Substitutions in a minibinder against a bacterial phage tail protein

The target, a phage tail protein from bacteria: MTIEIKEYIEMGRFNSKKAGYYVLEHDAPSPDEQEIIESIPFMQGVYDFSMLLGERVFDNRTVTVKLIRPLTSYDDRKQLEQQAKEELLLVGIQPIYDSWLDGCHWLGKCESISAEDKHETNSLVLTVVFNCYPFALKNASGYSDEFDLDYFVDGVDQWTGFKVAGKRKILLINEGVNATSPILFSNNSMELITEDGEKVQIQKGENQDLFFKLKRGENYLTIIGNGHLHFTTETEVMV

The starting binder: SKELLKKYKQRFKGLVQLLIEALDNDDDEAFEEIMEAAEELIEEAADEADDDKAKKLVKSMRNFAKYMKKPFEFARGQ

Computed backbone of the complex, before any changes:
Amino acid sequence: MTIEIKEYIEMGRFNSKKAGYYVLEHDAPSPDEQEIIESIPFMQGVYDFSMLLGERVFDNRTVTVKLIRPLTSYDDRKQLEQQAKEELLLVGIQPIYDSWLDGCHWLGKCESISAEDKHETNSLVLTVVFNCYPFALKNASGYSDEFDLDYFVDGVDQWTGFKVAGKRKILLINEGVNATSPILFSNNSMELITEDGEKVQIQKGENQDLFFKLKRGENYLTIIGNGHLHFTTETEVMV
Amino acid sequence: SKELLKKYKQRFKGLVQLLIEALDNDDDEAFEEIMEAAEELIEEAADEADDDKAKKLVKSMRNFAKYMKKPFEFARGQ
Repeated sequence: MTIEIKEYIEMGRFNSKKAGYYVLEHDAPSPDEQEIIESIPFMQGVYDFSMLLGERVFDNRTVTVKLIRPLTSYDDRKQLEQQAKEELLLVGIQPIYDSWLDGCHWLGKCESISAEDKHETNSLVLTVVFNCYPFALKNASGYSDEFDLDYFVDGVDQWTGFKVAGKRKILLINEGVNATSPILFSNNSMELITEDGEKVQIQKGENQDLFFKLKRGENYLTIIGNGHLHFTTETEVMV
Repeated sequence: SKELLKKYKQRFKGLVQLLIEALDNDDDEAFEEIMEAAEELIEEAADEADDDKAKKLVKSMRNFAKYMKKPFEFARGQ
């Protein structure tokens, strides 16, 4: 029997489709919002601090997948279970690719694996639980010769590498629901100026943790310097 | 059809590379000429799109063209 495996979950070296698993169940319920509600003595009502940073805050999302590999000998089932545990439980937080997500990925880690060994059908059933960031992250493209419209049908496909000769005005779009901190790579020292006039110093090489965020929507920026600057950004979406 | 989608993808990718080069070189005349060609290609593809896959391709091309025009207009509007 050659039923095609169409659904998958992938984290690091583990890929359920390549390992011969079918997806029986997939569950990724919306995360709970963290409510920060305070009462102040002698004041009517309550303060709601849930929007303290201008954005709603959510608990982590649990993503659960149930996988089955049929027609597998007892010895192979033991090896497959051990391999899955090594590949999933011994790896930290990283991208998790999920066929349920079109053009996006989770960011999280495997929290648990439970295995059920079905002797009557020679099947291995794995229930894998991931603890993930509450939002999905688009597989955003930066500068790449791998530009392919087939992968970006329902999203922003923007060019994020820029040649600068003195001064250049650029636009970066954050279609997500939250402001995000990009990673910048430059071949020279440069200065980035935000719409509000804030000046951000860019060093040669990789720049993270600049305390600079791309707000939701359009970000009109000015680059001062000479060289090439490339942005890698993640777009957060609620799915 | 599959061959029709491949034709439009190929032509659009070529125009995208030229638009990027025009922006990189601050060549306003080239950018405007190539964008006009890209918009004509998008409309040609839109007129022939009759299934979900082709309509998604047209949407992707329109989105990309829109996001190329905005930084060009921003730079000129100063």

Every structure and outcome here is computed, not measured in an assay.

Does the variant with lysine in place of the binder's Arg11 retain less predicted affinity than the starting design?

Prediction: No, it retains about the same. Neither side chain, in helix 1, makes steady contact with the target. Elsewhere, binder Lys59 loses a salt bridge to target Asp154 and binder Ser60 a hydrogen bond to the backbone of target Phe152, at no evident cost. The starting design remains the running best.

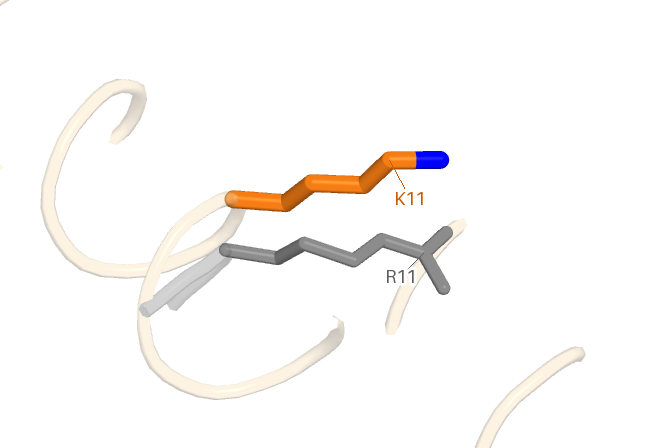
Lysine (orange) in place of binder Arg11 (gray), with target residues, blue in other close-ups, too distant to be drawn. These views use one predicted model apiece and draw its polar contacts as dashes; a bond that most other predictions lack is treated as absent in the text.

Evaluate tryptophan in place of binder Lys70: better binder, worse binder, or equivalent?

Prediction: A far worse binder. Lys70, in helix 3, rests against target Leu171 and forms a salt bridge with target Glu218. With tryptophan, the binder cannot be placed reliably. The lost charge pair or the bulky ring may be responsible, and lysine stays.

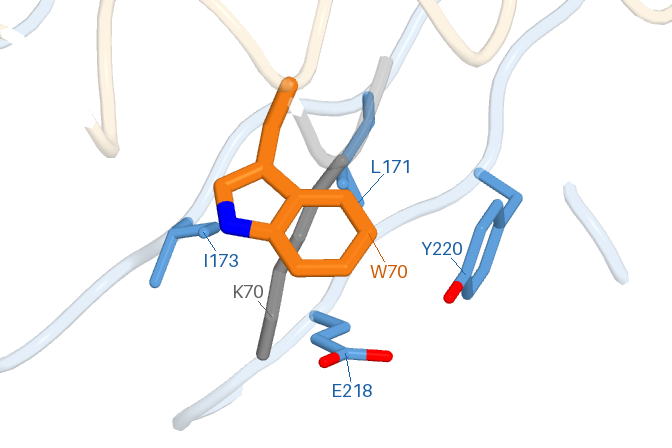
Tryptophan in place of binder Lys70, near target Leu171, Ile173, Glu218 and Tyr220.

If isoleucine went into the binder in place of Gln78, would the complex be more or less stable?

Prediction: About equally stable. Gln78, in the loop ending the binder, touches target Lys169, while isoleucine finds no lasting partner. That contact seems to contribute little, and the running best is unchanged.

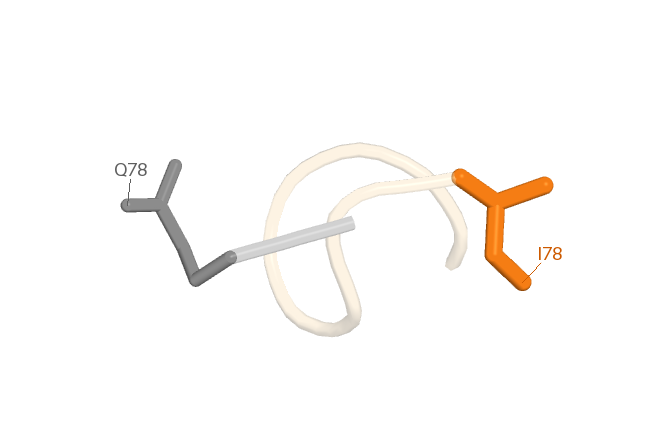
Isoleucine in place of binder Gln78, with the old binder overlaid on the new pose and no target residue nearby.

In terms of binding, is tyrosine in place of binder Lys70 an improvement or a regression?

Prediction: A regression. The variant has no dependable pose and is dropped. Like tryptophan, tyrosine is aromatic and uncharged, so it cannot replace the salt bridge to target Glu218. Together they suggest that this spot prefers a flexible, positive side chain.

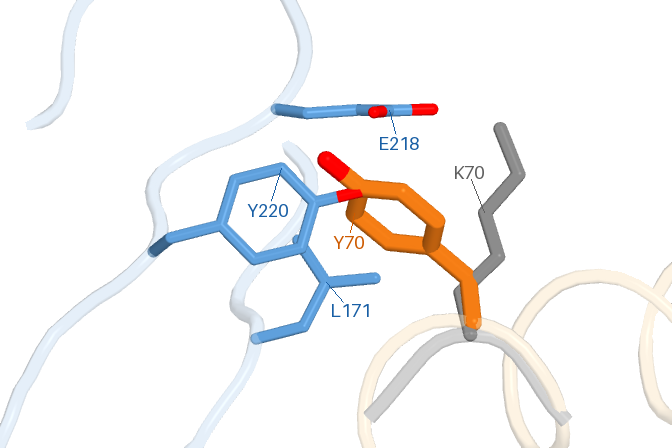
Tyrosine in place of binder Lys70, overlaid on the earlier pose beside target Leu171, Glu218 and Tyr220.

If asparagine were adopted in place of binder Tyr67, would it be worth keeping?

Prediction: Yes, binding improves with it. The tyrosine, in helix 3, lies against target Val156 and Ile173. Asparagine keeps the Ile173 contact, touches target Gln158, and hydrogen bonds to target Glu175 and the backbone of target Asp157. A small amide plausibly suits these polar groups better than a large ring.

The pose also shifts: target Leu149 meets binder Lys9 and Lys13 instead of binder Leu57, and binder Lys56 leaves target Val153 for a salt bridge with target Asp102. This variant becomes the running best.

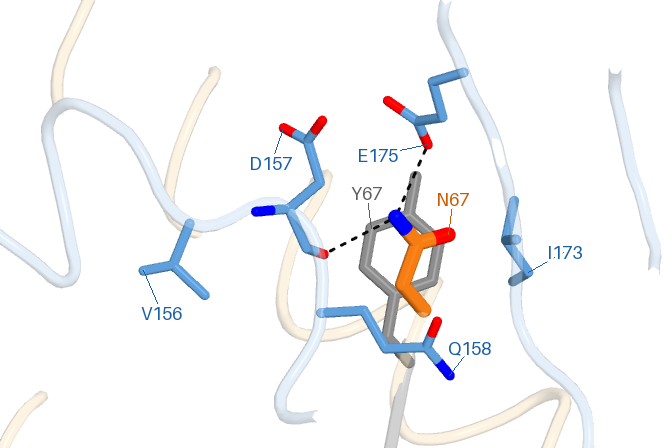
Asparagine in place of binder Tyr67, among target Val156, Asp157, Gln158, Ile173 and Glu175.

Does the variant with glutamate in place of binder Ile20 retain less predicted affinity than the running best?

Prediction: Yes, far less. Ile20, in helix 1, sits against target Trp159, and with glutamate the binder's placement becomes uncertain. Burying a charge against that aromatic ring is probably costly. Isoleucine stays.

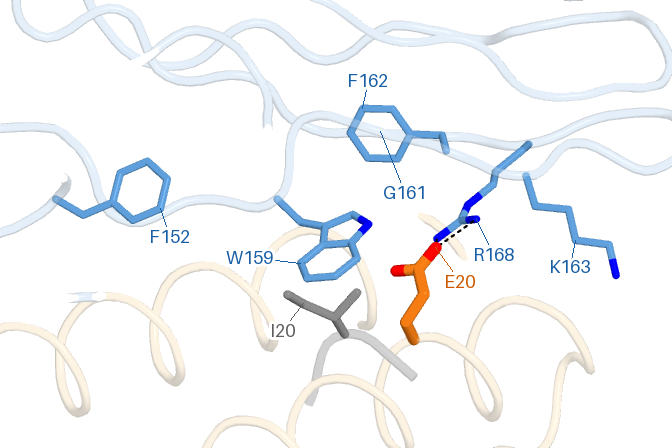
Glutamate in place of binder Ile20, near target Phe152, Trp159, Lys163 and Arg168.

Evaluate tyrosine in place of binder Gln78: better, worse, or equivalent?

Prediction: Equivalent. As with isoleucine, the contact with target Lys169 goes and nothing steady replaces it. The end of the chain appears tolerant of different side chains, and glutamine is retained.

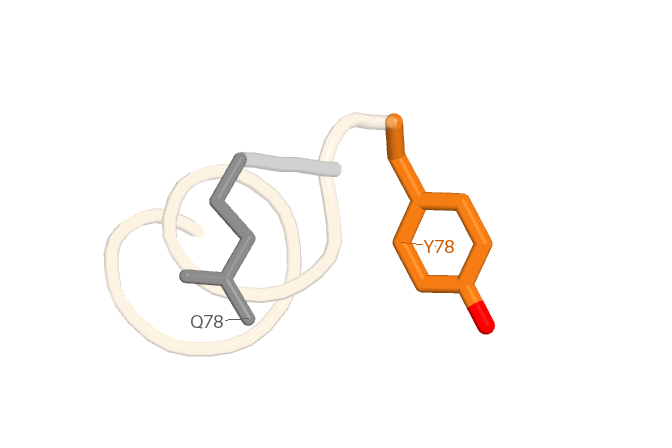
Tyrosine in place of binder Gln78, with the old binder overlaid on the new pose and no target residue nearby.

With phenylalanine in place of binder Ile20, would the complex be more or less stable?

Prediction: Much less stable. No trustworthy pose emerges, and the variant is set aside. Phenylalanine is hydrophobic too, so the space beside target Trp159 seems to demand a particular size and shape as well.

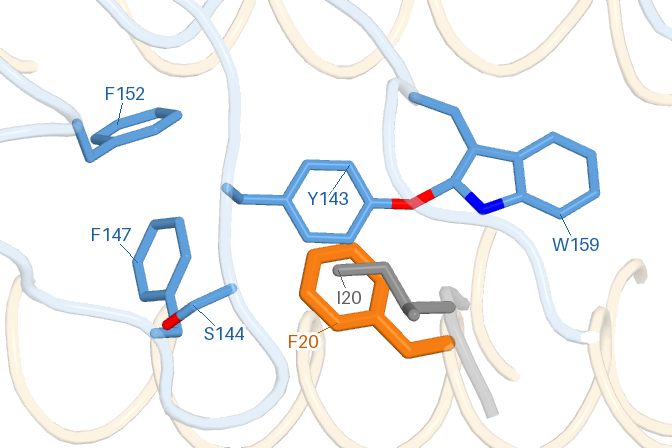
Phenylalanine in place of binder Ile20, near target Phe147, Phe152 and Trp159.

For binding, is isoleucine in place of binder Phe64 an improvement or a regression over the running best?

Prediction: Neither; it performs on par. Phe64, in helix 3, nestles against target Phe152, Val156, Asp157 and Gln158, of which isoleucine reaches only Asp157. In a shifted pose, binder Ser60 hydrogen bonds to that aspartate and binder Lys70 meets target Leu171, while hydrogen bonds to target Glu175 disappear. Gains may offset losses, and Phe64 stays.

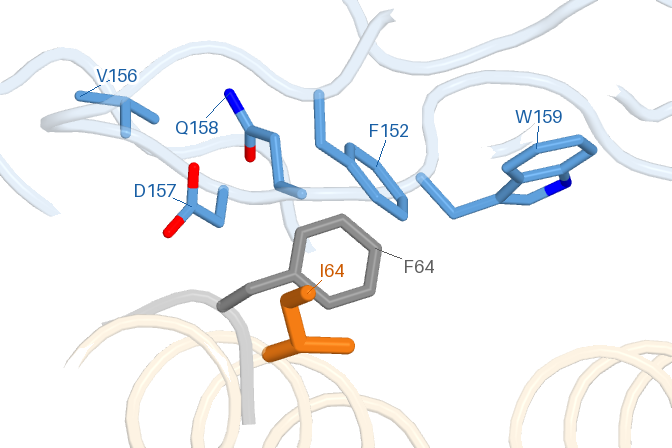
Isoleucine in place of binder Phe64, near target Phe152, Val156, Asp157 and Gln158.

Would arginine in place of binder Phe64 be worth keeping for binding purposes?

Prediction: No, binding declines sharply. The binder has no convincing position on the target. A charged side chain is probably a poor stand-in for a ring that lies against the nonpolar target residues Phe152 and Val156.

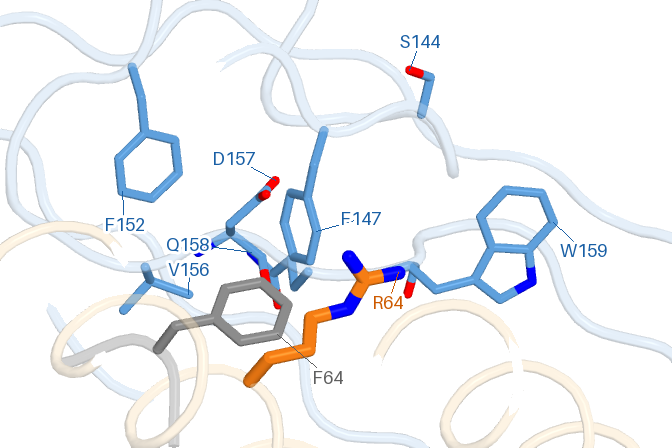
Arginine in place of binder Phe64, near target Phe147, Phe152, Val156 and Asp157.

Does the variant with tyrosine in place of binder Phe64 retain less predicted affinity than the running best?

Prediction: Yes, it retains less. Tyrosine keeps target Phe152, Asp157 and Gln158 as neighbors and trades target Val156 for Phe147. The binder shifts, gaining some packing but losing its Lys56 salt bridge to target Asp102 and its Asn63 hydrogen bond to target Glu175. The isoleucine variant loses those without penalty, so the added hydroxyl may be the difficulty. Phenylalanine is kept.

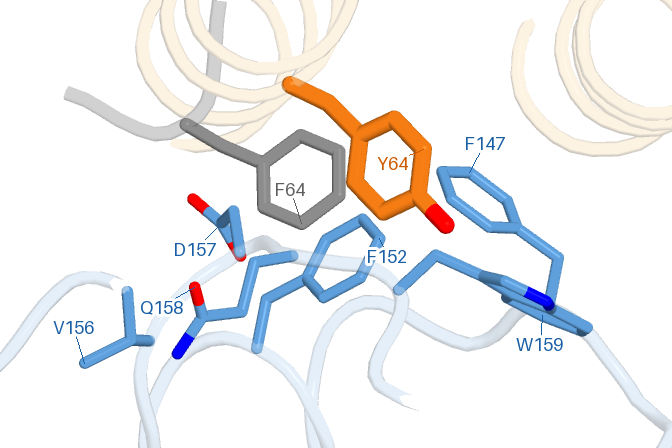
Tyrosine in place of binder Phe64, near target Phe147, Phe152, Asp157 and Gln158.

Evaluate asparagine in place of binder Asp24: better binder, worse binder, or equivalent?

Prediction: A far worse binder. Asp24, in helix 1, touches target Lys163 and forms a salt bridge with target Arg168. The asparagine variant cannot be positioned with confidence and is discarded. Since the two side chains are similar in size, the negative charge probably matters beside these basic residues.

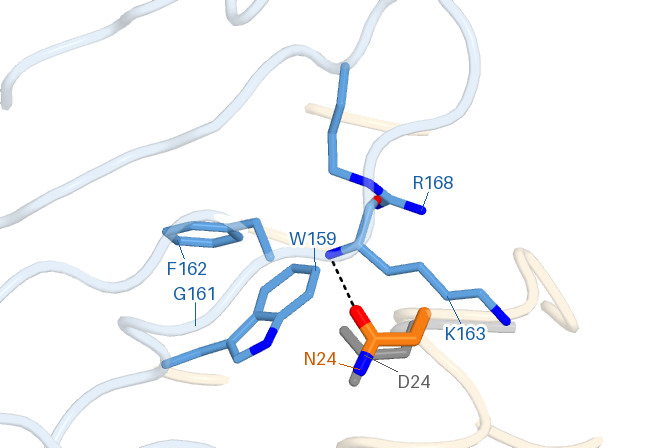
Asparagine in place of binder Asp24, near target Trp159, Lys163 and Arg168.

If asparagine went into the binder in place of Ile20, would the complex be more or less stable?

Prediction: Less stable. Asparagine still touches target Trp159 and adds hydrogen bonds to it and to target Arg168. The pose shifts, however, and links to target Asp102 and Glu175 are lost. The new bonds apparently do not repay the loss of isoleucine's nonpolar fit, and Ile20 remains.

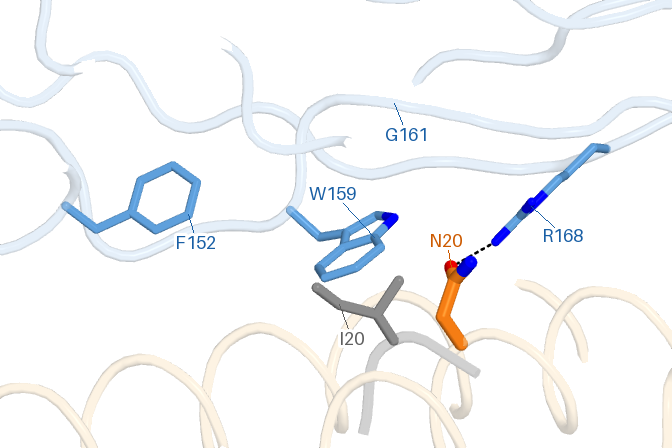
Asparagine in place of binder Ile20, near target Phe152, Trp159, Gly161 and Arg168.

In terms of binding, is valine in place of binder Phe64 an improvement or a regression?

Prediction: A large regression. The pose is unresolved, and the running best stands. Valine is only one carbon smaller than the tolerated isoleucine, which suggests that this position needs a minimum of nonpolar bulk.

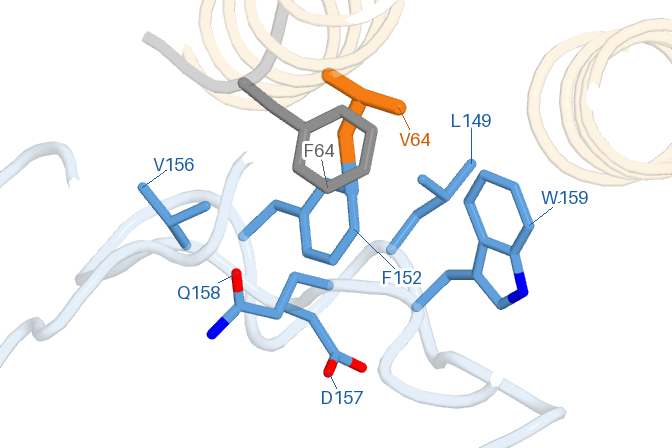
Valine in place of binder Phe64, near target Leu149, Phe152, Val156 and Asp157.

If histidine were adopted in place of binder Ser60, would it be worth keeping?

Prediction: Yes, binding improves with it. In the running best, this helix 3 serine has no steady target partner. Histidine hydrogen bonds to the backbone of target Phe152, perhaps because its greater reach spans the gap more easily. His60 joins Asn67 in the running best.

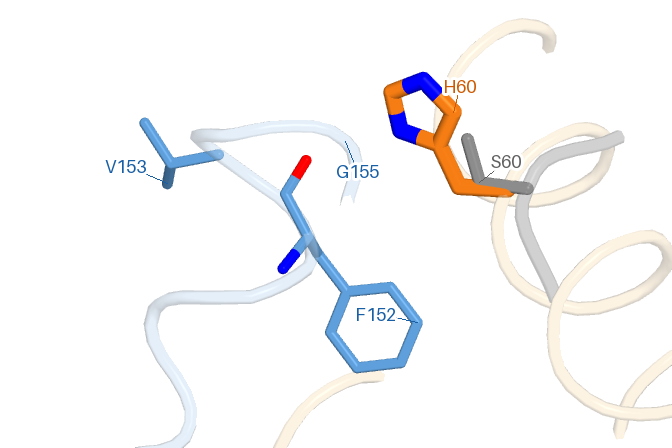
Histidine in place of binder Ser60, near target Phe152, Val153 and Gly155.

Does a binder with lysine in place of Gln17, arginine in place of Lys59 and glutamine in place of Pro71 retain less predicted affinity than the running best?

Prediction: No, it holds more. In helix 1, Gln17 touches target Phe147, whereas lysine makes no lasting contact. In helix 3, neither residue at position 59 steadily engages the target. Gln71 keeps proline's contact with target Leu171 and adds a hydrogen bond to its backbone, and removing proline may also steady the helix. Binder Leu57 replaces binder Lys13 against target Leu149. No substitution can be credited alone, and all three carry forward.

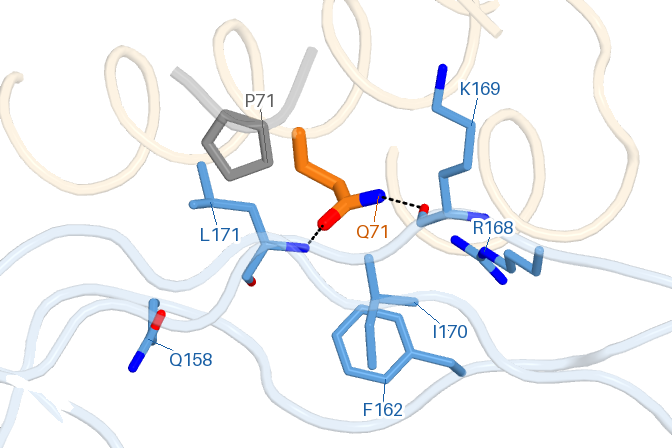
Glutamine in place of binder Pro71, near target Phe162, Lys169, Ile170 and Leu171.

Evaluate valine in place of binder Phe74: better, worse, or equivalent?

Prediction: A better binder. Both side chains, late in helix 3, lie against target Lys169, Ile170 and Tyr220, so the contacts do not explain the gain. The smaller one may simply fit more comfortably. This variant becomes the running best.

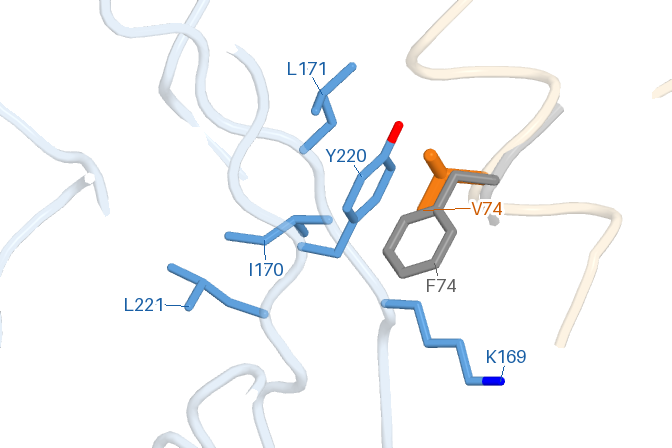
Valine in place of binder Phe74, near target Lys169, Ile170 and Tyr220.

The best design overall carries Lys17, Arg59, His60, Asn67, Gln71 and Val74. It has a confidently modelled interface and is predicted to bind far better than the start.

Its sequence: SKELLKKYKQRFKGLVKLLIEALDNDDDEAFEEIMEAAEELIEEAADEADDDKAKKLVRHMRNFAKNMKKQFEVARGQ

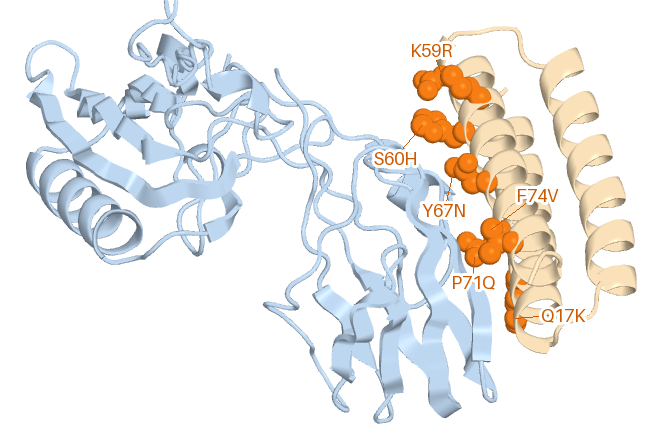
The final complex, with the target pale blue, the binder pale orange and side chains that differ from the start as orange spheres.

The predictions favor a binder that meets this target with helices 1 and 3. On helix 1, they favor isoleucine at position 20 against target Trp159, and a negative charge at 24 beside target Lys163 and Arg168. Binder Phe12 and Val16 cover target Phe147, and binder Lys9 and Lys13 pair with target Asp150 and Glu146, though no variant tests these positions.

On helix 3, they favor a substantial nonpolar side chain at 64, phenylalanine or isoleucine, and lysine at 70 for target Glu218. Hydrogen-bonding side chains suit 60 and 67, where histidine and asparagine both engage target Asp157 in the final model. Compact valine is preferred to phenylalanine at 74. Binder Gln71 bonds to the backbone of target Leu171, but is supported only as part of a combined change.

The predictions argue against glutamate, asparagine or phenylalanine at binder position 20, neutralizing 24, arginine, valine or tyrosine at 64, and aromatic rings at 70. The substitutions tried at 11 and 78 make little predicted difference.